# A glutamate among methionines: reshaping a nanobody against a PadR-family domain

A glutamate stood out on the target's helical surface, an acidic group with a methionine beside it and greasy side chains nearby. A binder here had to satisfy charge and bury hydrophobic surface at once. The target was a PadR C-terminal domain-containing protein, a transcription regulator from Chloroflexota. The binder was a nanobody, numbered sequentially along its chain. All structures were modelled, and every change in binding was a prediction, not a measurement.

Target sequence: MSAVLGKLKQLEKYVTLTGGTSHDPVLELALGKLVSREAIQLERQKARLQAQLEIFEQQYGMNTDVFYARFEQGELGDKMDFIEWAATCEMVGNLEKQLAALGTEKSDLQ

Starting nanobody: QVQLVESGGGLVQAGGSLRLSCAASGLTFFLYSMGWFRQAPGKEREFVAAITSSGSTDYADSVKGRFTISRDNSKNTQYLQMNSLKPEDTAVYYCAALVGRDARSPSDAAYWGQGTQVTVSS

Backbone model:
């Protein structure tokens, strides 16, 4: 992780120093492709987790939003399925934040 | 933002001890099993130890009896006490937040730390 951030910071400095003197369409395309590939991977991961949420909903007859509210309030106890269900909800939320960081600045105007 | 931050690595003589810590933030800690993996140069990342939210522990055979994993849910922190260290324990040690009861694979990790170097000299 720190190696990737270091390389990104190096590229930022380079582009800043040359920003008025050079245009590199190969670099722009490569970075765009990397961001798009990461977004696709995150969407696939989110879809798998959402499918797991649907399985829990069918198994327990409860919508995930209702489950999470009751779980947070301590109404359901700490059964291992409920711990996993709650963790899955949290993971989906984190993926949505990551996707927003990658996607909302570039392509989706809705 | 989820962060797992390891500390406590370093250089130690064979037979010595180290205690690794991993502080977690940005997640609801007790929902996850916590674990340690390690990666020696040129090798794949391998399982070391895991502890469930209820406190049940699991260890790789190579570290049983020498390493002890623990967690403190009130501090959002897990620990790895490493005793009787051997040169073969030299690796980068990674903290992981795991999903699933029997998580022993890198693919079971939802989140990873940056790693901390442990070097055991003879």
């Amino acid at each position: 992780m720190s190696a990737v951030l270091g390389k990104l910071k190096q590229l930022e400095k380079y582009v800043t120093l040359t920003g008025g003197t050079s245009h590199d369409p190969v670099l722009e395309l490569a970075l765009g492709k990397l961001v798009s590939r990461e977004a696709i991977q995150l969407e696939r991961q989110k879809a798998r987790l959402q499918a797991q949420l649907e399985i829990f909903e069918q198994q327990y007859g409860m919508n995930t939003d209702v489950f999470y509210a009751r779980f947070e309030q301590g109404e359901l106890g700490d059964k291992m399925d409920f711990i996993e269900w709650a963790a899955t909800c949290e993971m989906v939320g984190n993926l949505e934040k990551q996707l927003a960081a990658l996607g909302t600045e570039k392509s989706d105007l809705q | 933002q989820v962060q797992l931050v390891e500390s406590g690595g370093g250089l130690v003589q064979a037979g010595g001890s180290l205690r690794l810590s991993c502080a977690a933030s940005g997640l609801t800690f007790f929902l996850y099993s916590m674990g340690w993996f390690r990666q020696a140069p040129g090798k794949e990342r391998e399982f070391v130890a895991a502890i469930t939210s209820s406190g049940s522990t699991d260890y790789a055979d190579s570290v049983k009896g020498r390493f002890t994993i623990s967690r403190d849910n009130s501090k959002n922190t897990q620990y790895l006490q490493m005793n009787s260290l051997k040169p073969e324990d030299t690796a980068v040690y990674y903290c992981a937040a795991l999903v699933g009861r029997d998580a022993r694979s890198p693919s079971d990790a939802a989140y990873w730390g940056q790693g901390t170097q442990v070097t055991v000299s003879s």

The glutamate was Glu90. In the starting model, the binder's Thr28 and Tyr32, both in CDR1, hydrogen-bonded to it. Leu31 packed on target Phe71, Ile83, Ala86 and Ala87. From CDR3, Val99, Ala110 and Tyr111 packed on Met91, and Arg101 on Met80. This was the first baseline; any mutant that ranked better replaced it.

## F30Y

The F30Y mutation, in CDR1, was superior to the baseline by the score and was carried forward. Phe30 had lightly touched target Ile83; Tyr30 made similarly light contact with Phe71 and Ile83. Elsewhere, the binder's Arg101 gained a salt bridge with target Glu84. Tyrosine's added polarity may have suited this partly exposed edge, though such slight contacts explain little.

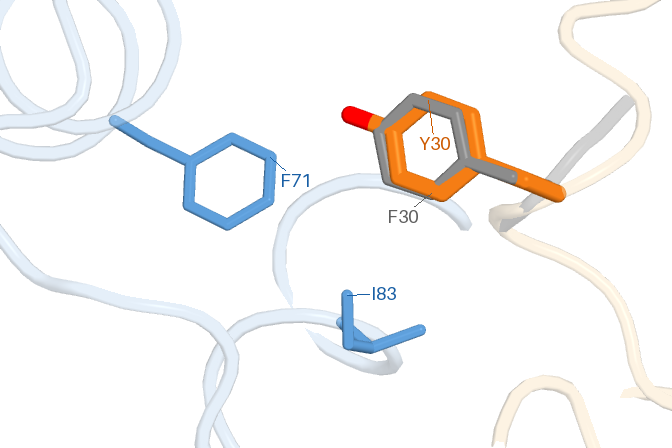
Close-up of F30Y near target Phe71 and Ile83, with the old side chain gray, the new one orange and the target's residues blue. The close-ups each come from a single predicted structure, whose polar contacts are dashed; the description keeps to bonds found in a majority of the models.

## A110Q/Y111L

The CDR3 double mutant A110Q/Y111L brought a predicted gain and became the baseline. Ala110 had packed on target Met91; the longer Gln110 reached Leu49 as well. Tyr111 had packed on Met91 and hydrogen-bonded to Asn94, whereas Leu111 only grazed Asn94 and Gln98. Val99 moved its packing from Met91 to Ala87. The added reach of Gln110 probably helped, but the pair could not be separated here.

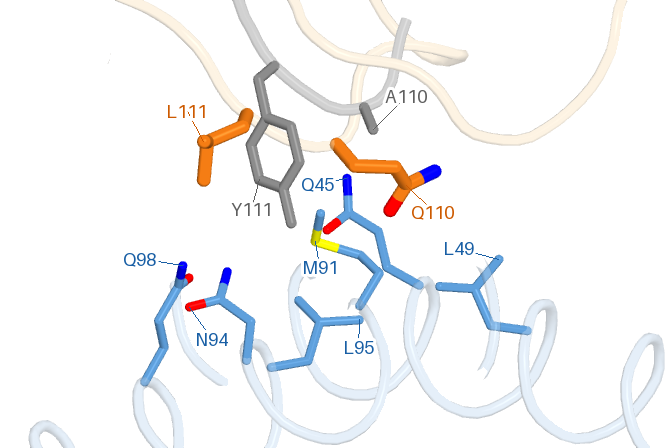
Close-up of A110Q/Y111L with target Gln45, Leu49, Met91, Asn94, Leu95 and Gln98.

## L27P/T28S

L27P/T28S, at the start of CDR1, was predicted to be strongly deleterious, and the baseline stood. Leu27 had made slight contact with target Glu90, while Thr28 had hydrogen-bonded to it through both backbone and side chain. The model gave no reliable placement for the mutant. Proline's rigidity may have disturbed the loop, but the two mutations were not tested apart.

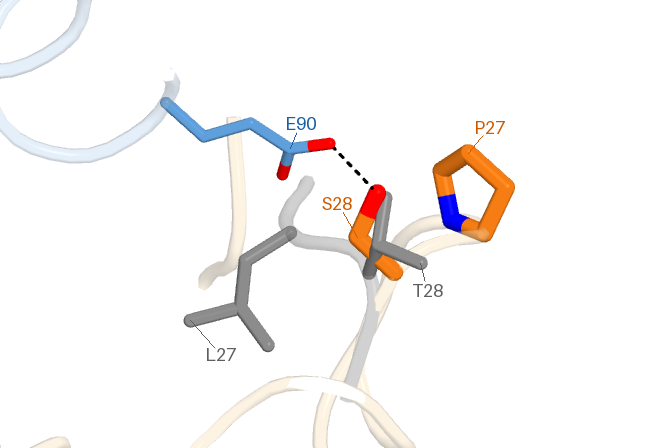
Close-up of L27P/T28S beside target Glu90.

## L27Y

L27Y alone was far inferior by the score and was not kept. Leu27's only contact had been its light touch on target Glu90, and no dependable interface was modelled for Tyr27. So small a contact does not account for so large a predicted loss; tyrosine's greater bulk may have been poorly tolerated here.

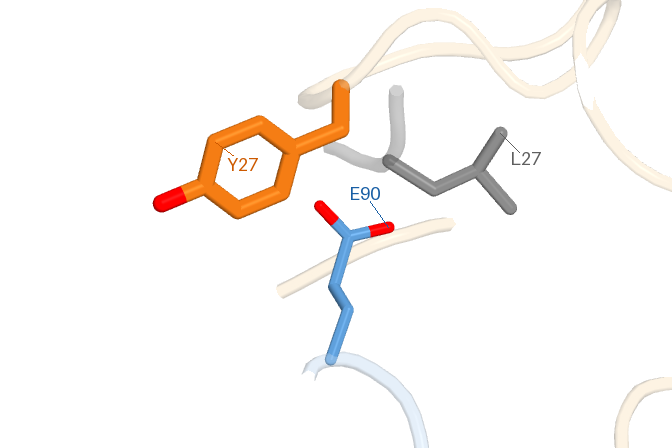
Close-up of L27Y beside target Glu90, with the mutant laid onto the earlier design's pose.

## V99R/Q110I

The CDR3 mutant V99R/Q110I showed a large predicted loss, leaving the baseline unchanged. Val99 had packed on target Ala87, and Gln110 on Leu49 and Met91. The mutant's pose was too uncertain to assign new contacts. A long, charged arginine was probably a poor substitute for valine against alanine, though Q110I may have contributed.

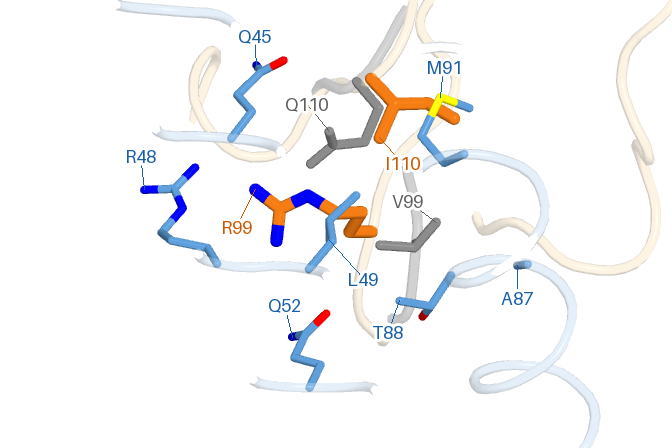
Close-up of V99R/Q110I with target Gln45, Arg48, Leu49, Gln52, Ala87, Thr88 and Met91, the mutant laid onto the earlier design's pose.

## Y32V/G100R

Y32V in CDR1 combined with G100R in CDR3 was predicted to be deleterious and was set aside. Tyr32 had packed on target Ala87, Glu90 and Met91 and hydrogen-bonded to Glu90; Val32 kept only faint contact with Ala87 and Met91. Arg100 packed on Gln52, where Gly100 had lightly touched Glu84. Val99 gained Met91, but Thr28 lost its backbone hydrogen bond to Glu90. Valine's inability to hydrogen-bond through its side chain offers a likely partial reason.

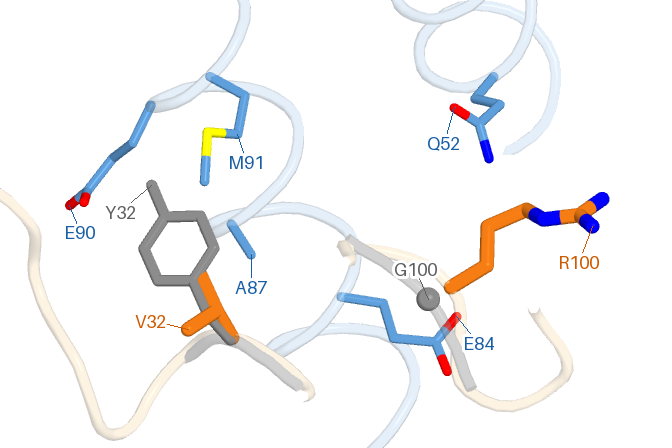
Close-up of Y32V/G100R with target Gln52, Glu84, Ala87, Glu90 and Met91.

## D102G

D102G, in CDR3, was predicted to be neutral, so the baseline was retained. Neither Asp102 nor Gly102 made a steady contact with the target. Removing a charge that had no partner there plausibly cost little.

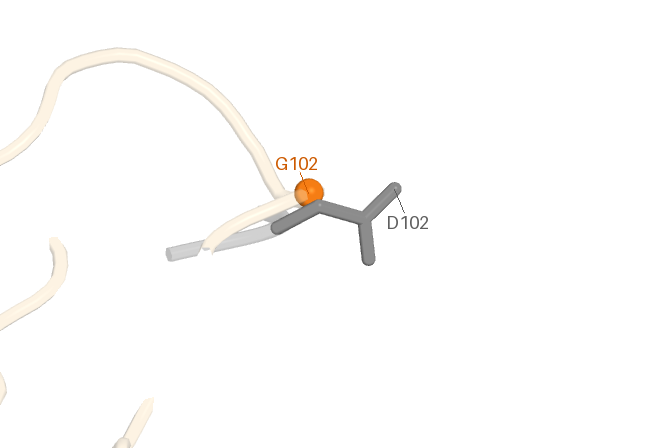
Close-up of D102G, with no target residue close enough to be drawn.

## L98G

L98G, also in CDR3, was predicted to be beneficial and became the new baseline. Neither Leu98 nor Gly98 steadily touched the target, yet neighboring Val99 regained packing on Met91. Glycine's small size and flexibility may have let the loop settle differently, an indirect effect that the contacts only suggest.

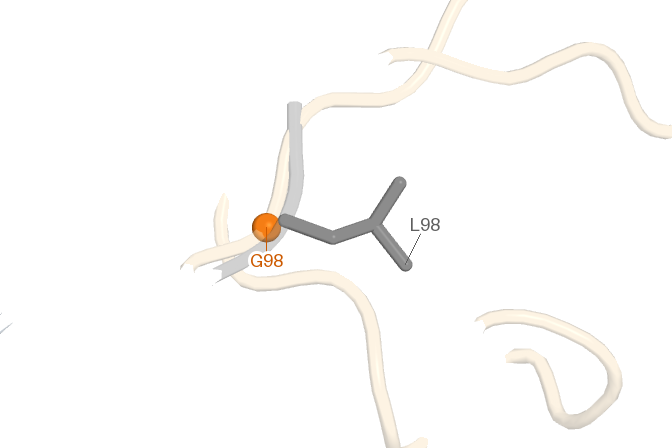
Close-up of L98G, with no target residue close enough to be drawn.

## V99F

V99F fell far below the baseline by the score and was rejected. Val99 had packed on target Ala87, Thr88 and Met91; for Phe99 there was no trustworthy pose. Phenylalanine is also hydrophobic, so lost greasiness was an unlikely cause. Its larger size was the more plausible problem.

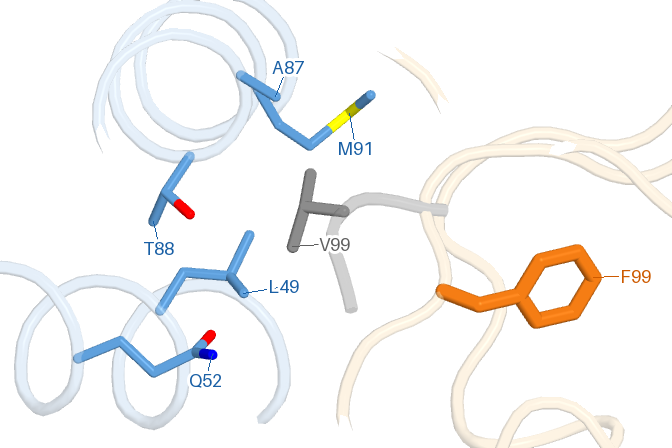
Close-up of V99F with target Leu49, Gln52, Ala87, Thr88 and Met91, the mutant laid onto the earlier design's pose.

## Y30R/G100F

Y30R in CDR1 with G100F in CDR3 gave a predicted gain, and both mutations were carried forward. Tyr30 had brushed target Phe71 and Asp78; Arg30 formed a salt bridge with Asp78. Gly100 had only lightly touched Glu84, while Phe100 packed on Arg48 and Leu49. Arg48 also received a backbone hydrogen bond from Ser107 and a salt bridge from Asp108, and Gln110 regained Leu49. Paired charges and new hydrophobic packing probably both mattered, but their shares were not isolated.

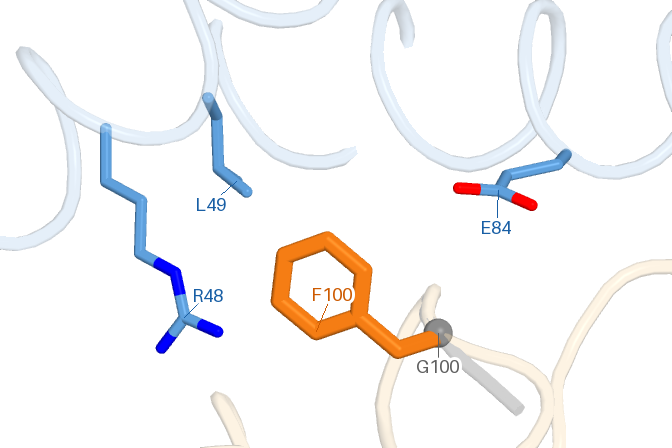
Close-up of G100F with target Arg48, Leu49 and Glu84.

## D108I

D108I, in CDR3, was inferior by the score, and the baseline stayed in place. Asp108 had formed a salt bridge with target Arg48, which Ile108 merely brushed. Ser107's backbone hydrogen bond to Arg48 and Phe100's packing on it also disappeared, as did Tyr32's packing on Glu90. Isoleucine carries no charge to pair with arginine, a likely reason for the loss.

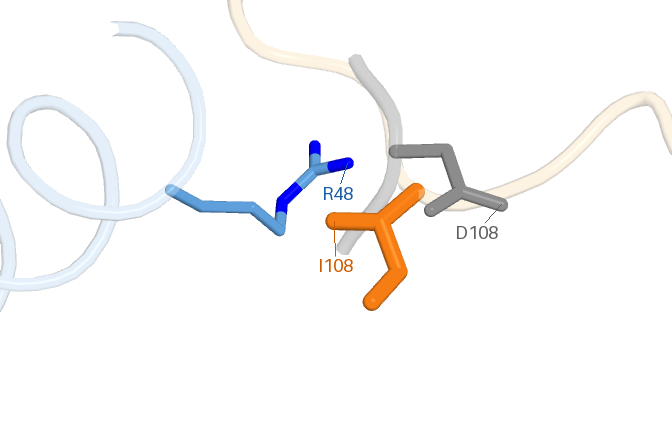
Close-up of D108I beside target Arg48.

## T28K

T28K, in CDR1, left predicted binding about level, and the baseline was kept. Thr28 had made backbone and side-chain hydrogen bonds to target Glu90. Lys28 formed salt bridges with Glu72 and Glu90, packed on Glu90 and hydrogen-bonded to Tyr68. However, Val2 lost its packing on Asn94, and Tyr32 its packing on Glu90. The new charge pairing may simply have offset what was given up.

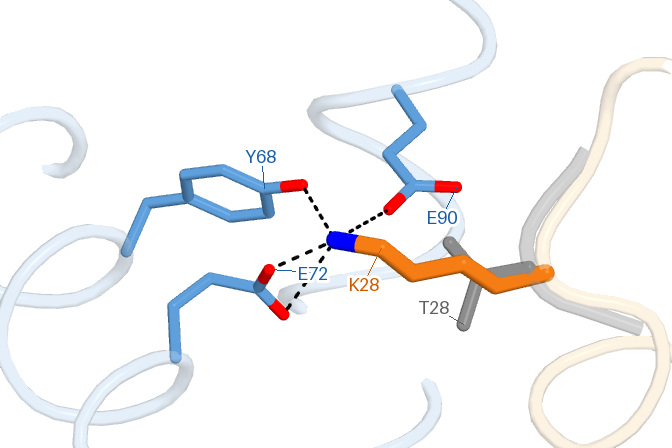
Close-up of T28K with target Tyr68, Glu72 and Glu90.

## R101I/D108E

The CDR3 mutant R101I/D108E was predicted to bind less well than the baseline and was dropped. Arg101 had packed on target Met80 and formed salt bridges with Asp81 and Glu84; Ile101 had no steady contact. Glu108 preserved the salt bridge with Arg48. Packing by Val2 on Asn94, Tyr32 on Glu90 and Phe100 on Arg48 was lost. Isoleucine's lack of positive charge probably contributed, since it left two acidic residues unpaired.

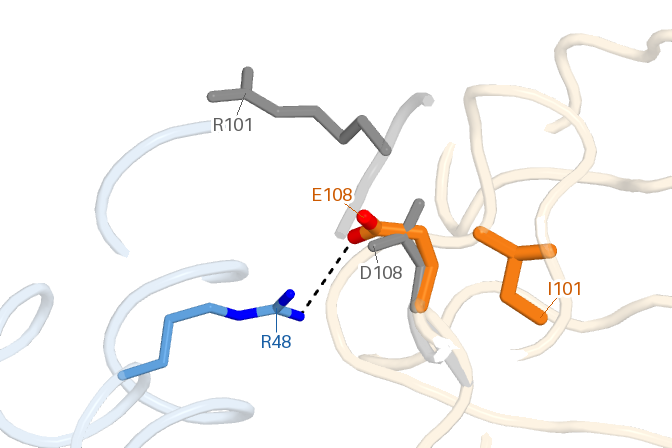
Close-up of R101I/D108E beside target Arg48, with the old binder laid onto the new pose.

## L31N/D108E

L31N in CDR1, joined with D108E in CDR3, suffered a large predicted loss and was not adopted. Leu31 had packed on target Phe71, Ile83, Ala86 and Ala87; Asn31 kept only Ile83. Glu108 made no steady contact, and the salt bridge from Arg30 to Asp78 and Ser107's backbone hydrogen bond to Arg48 were also lost. Polar asparagine was probably ill suited to this greasy patch, although D108E clouds the comparison.

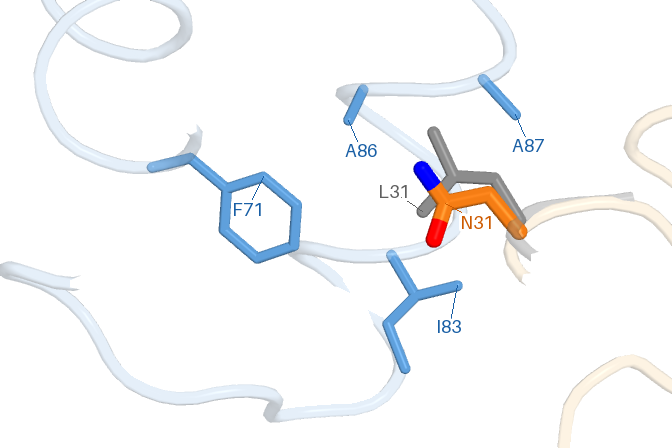
Close-up of L31N with target Phe71, Ile83, Ala86 and Ala87.

## R30P/S54R

R30P in CDR1 with S54R in CDR2 was predicted to be neutral and did not replace the baseline. Pro30 lost Arg30's salt bridge with target Asp78. Ser54 had packed on Met80; Arg54 formed its own salt bridge with Asp78 and hydrogen-bonded to that residue's backbone. Moving the positive charge from one loop to another may have compensated for its removal.

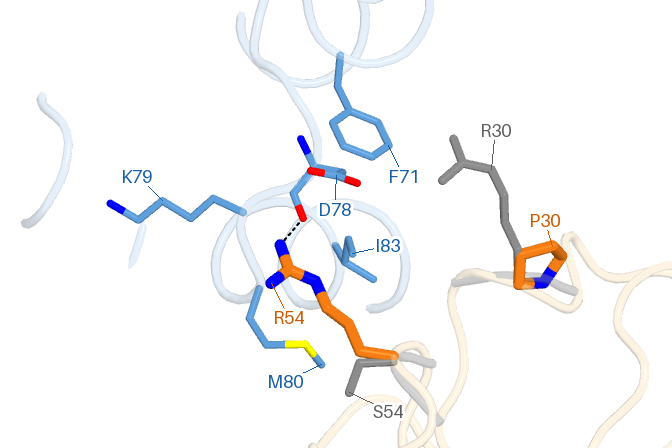
Close-up of R30P/S54R with target Phe71, Asp78, Lys79, Met80 and Ile83.

## Q110A/L111Y

The CDR3 mutant Q110A/L111Y was far inferior by the score, so the baseline remained. Gln110 had packed on target Leu49 and Met91; Ala110 kept only Met91. Leu111 and Tyr111 both packed on Met91. Val99 gained Glu84 but lost Thr88, while Val2 lost Asn94 and Phe100 lost Arg48. Alanine's shorter side chain may explain the lost reach to Leu49, but not the whole result.

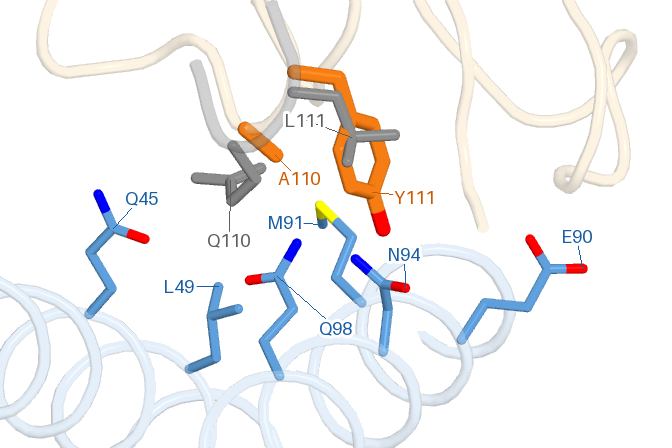
Close-up of Q110A/L111Y with target Gln45, Leu49, Glu90, Met91, Asn94 and Gln98.

## Y32A/D108E

Y32A in CDR1 with D108E in CDR3 was predicted to be severely deleterious and was discarded. Tyr32 had packed on target Ala87, Glu90 and Met91 and hydrogen-bonded to Glu90, while Asp108 had paired with Arg48. The mutant's placement was not reliable. Alanine lacks both the aromatic ring and the hydroxyl of tyrosine, a plausible contributor, though D108E changed at the same time.

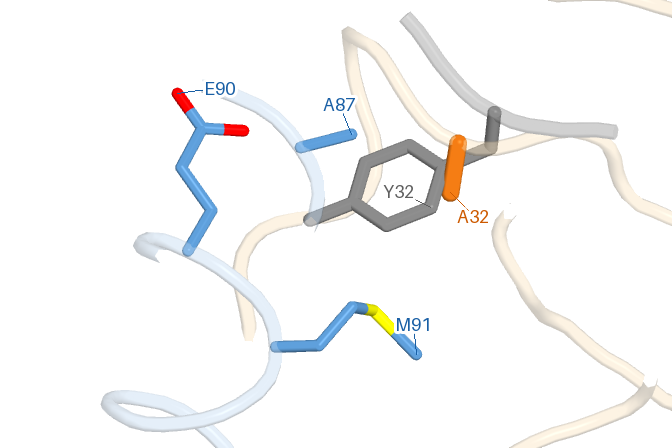
Close-up of Y32A with target Ala87, Glu90 and Met91.

## R30Y/S54M

R30Y in CDR1 with S54M in CDR2 produced a large predicted loss, and the baseline was unchanged. Arg30 had formed a salt bridge with target Asp78, and Ser54 had packed on Met80. No dependable pose emerged for the mutant. Tyrosine could not replace arginine's charge, but Tyr30 had been accepted in an earlier baseline, so the scale of the loss remained unexplained.

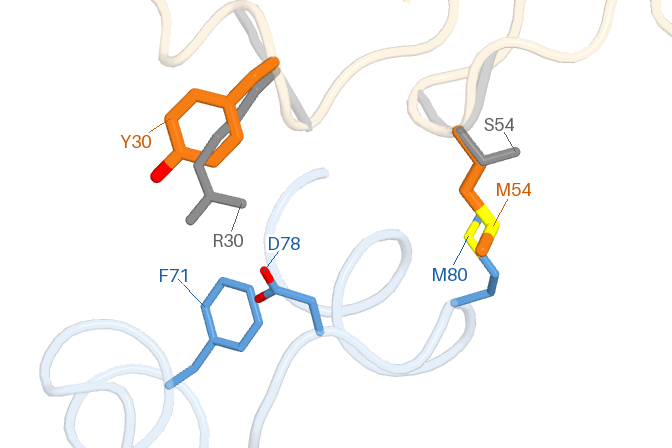
Close-up of R30Y/S54M with target Phe71, Asp78 and Met80, the mutant laid onto the earlier design's pose.

## L111Y

L111Y, tested alone in CDR3, was predicted to be deleterious and was not carried forward. Leu111 had packed on target Met91; Tyr111 did the same and added a hydrogen bond to Asn94. Val99 and Arg101 gained packing on Glu84, but Val99 lost Ala87 and Thr88, and Val2 lost Asn94. Tyrosine's greater bulk may have displaced these neighbors, outweighing its extra hydrogen bond.

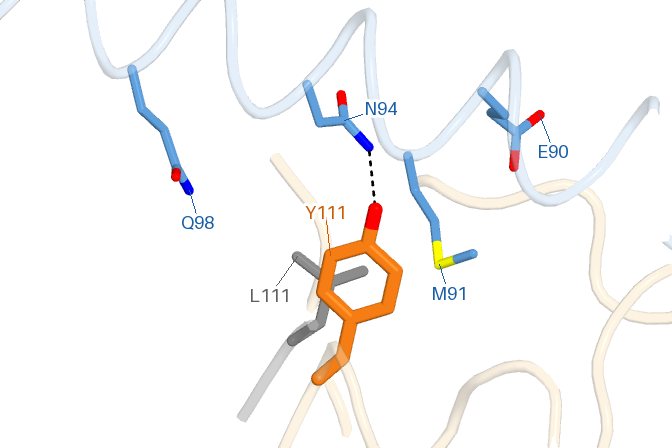
Close-up of L111Y with target Glu90, Met91, Asn94 and Gln98.

## The best design

The Y30R/G100F mutant remained the overall best. It differed from the start by F30R, L98G, G100F, A110Q and Y111L, and ranked far better by the score, with a confidently modelled interface.

Final nanobody: QVQLVESGGGLVQAGGSLRLSCAASGLTFRLYSMGWFRQAPGKEREFVAAITSSGSTDYADSVKGRFTISRDNSKNTQYLQMNSLKPEDTAVYYCAAGVFRDARSPSDAQLWGQGTQVTVSS

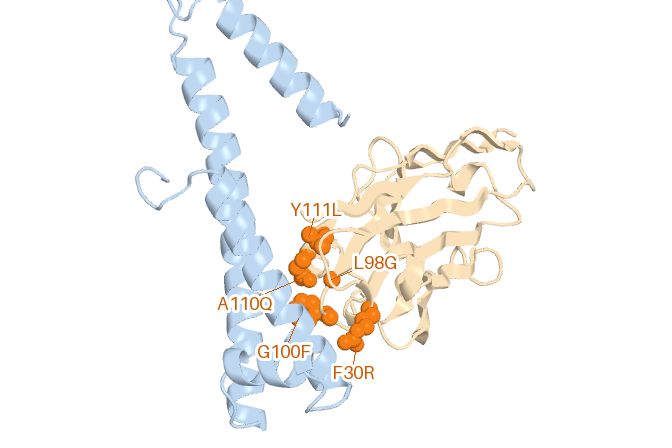
The whole final complex, with the target pale blue, the binder pale orange and the side chains that differ from the start shown as orange spheres.

## What this target wants from a binder

The predictions favored a CDR1 that combined polar and greasy contacts. Thr28 and Tyr32 served target Glu90; lysine at 28 was also tolerated, while valine or alanine at 32 appeared only in losing pairs. Leucine at 31 suited the patch formed by Phe71, Ile83, Ala86 and Ala87, and polar asparagine there looked unfavorable. Leu27 was best left alone, for reasons the contacts did not reveal.

Near Asp78, a positive charge looked useful from position 30 or 54, though each was tested only in combination. In CDR3, Arg101 matched acidic Asp81 and Glu84, and Asp108 matched Arg48. Isoleucine was a poor replacement for Asp108; glutamate's merit there stayed unsettled.

Position 99 favored compact, hydrophobic valine over phenylalanine and, less certainly, arginine. Phenylalanine at 100 offered packing on Arg48 and Leu49, but its separate value was not established. Leucine at 111 was favored over tyrosine, and glutamine at 110 was probably helpful for reaching Leu49. Glycine at 98 appeared to help indirectly.

The main things to avoid, then, were bulk at 99, lost charge at 108 and probably at 101, and polarity at 31. A new hydrogen bond or salt bridge was no guarantee of a predicted gain if neighboring contacts were lost in exchange.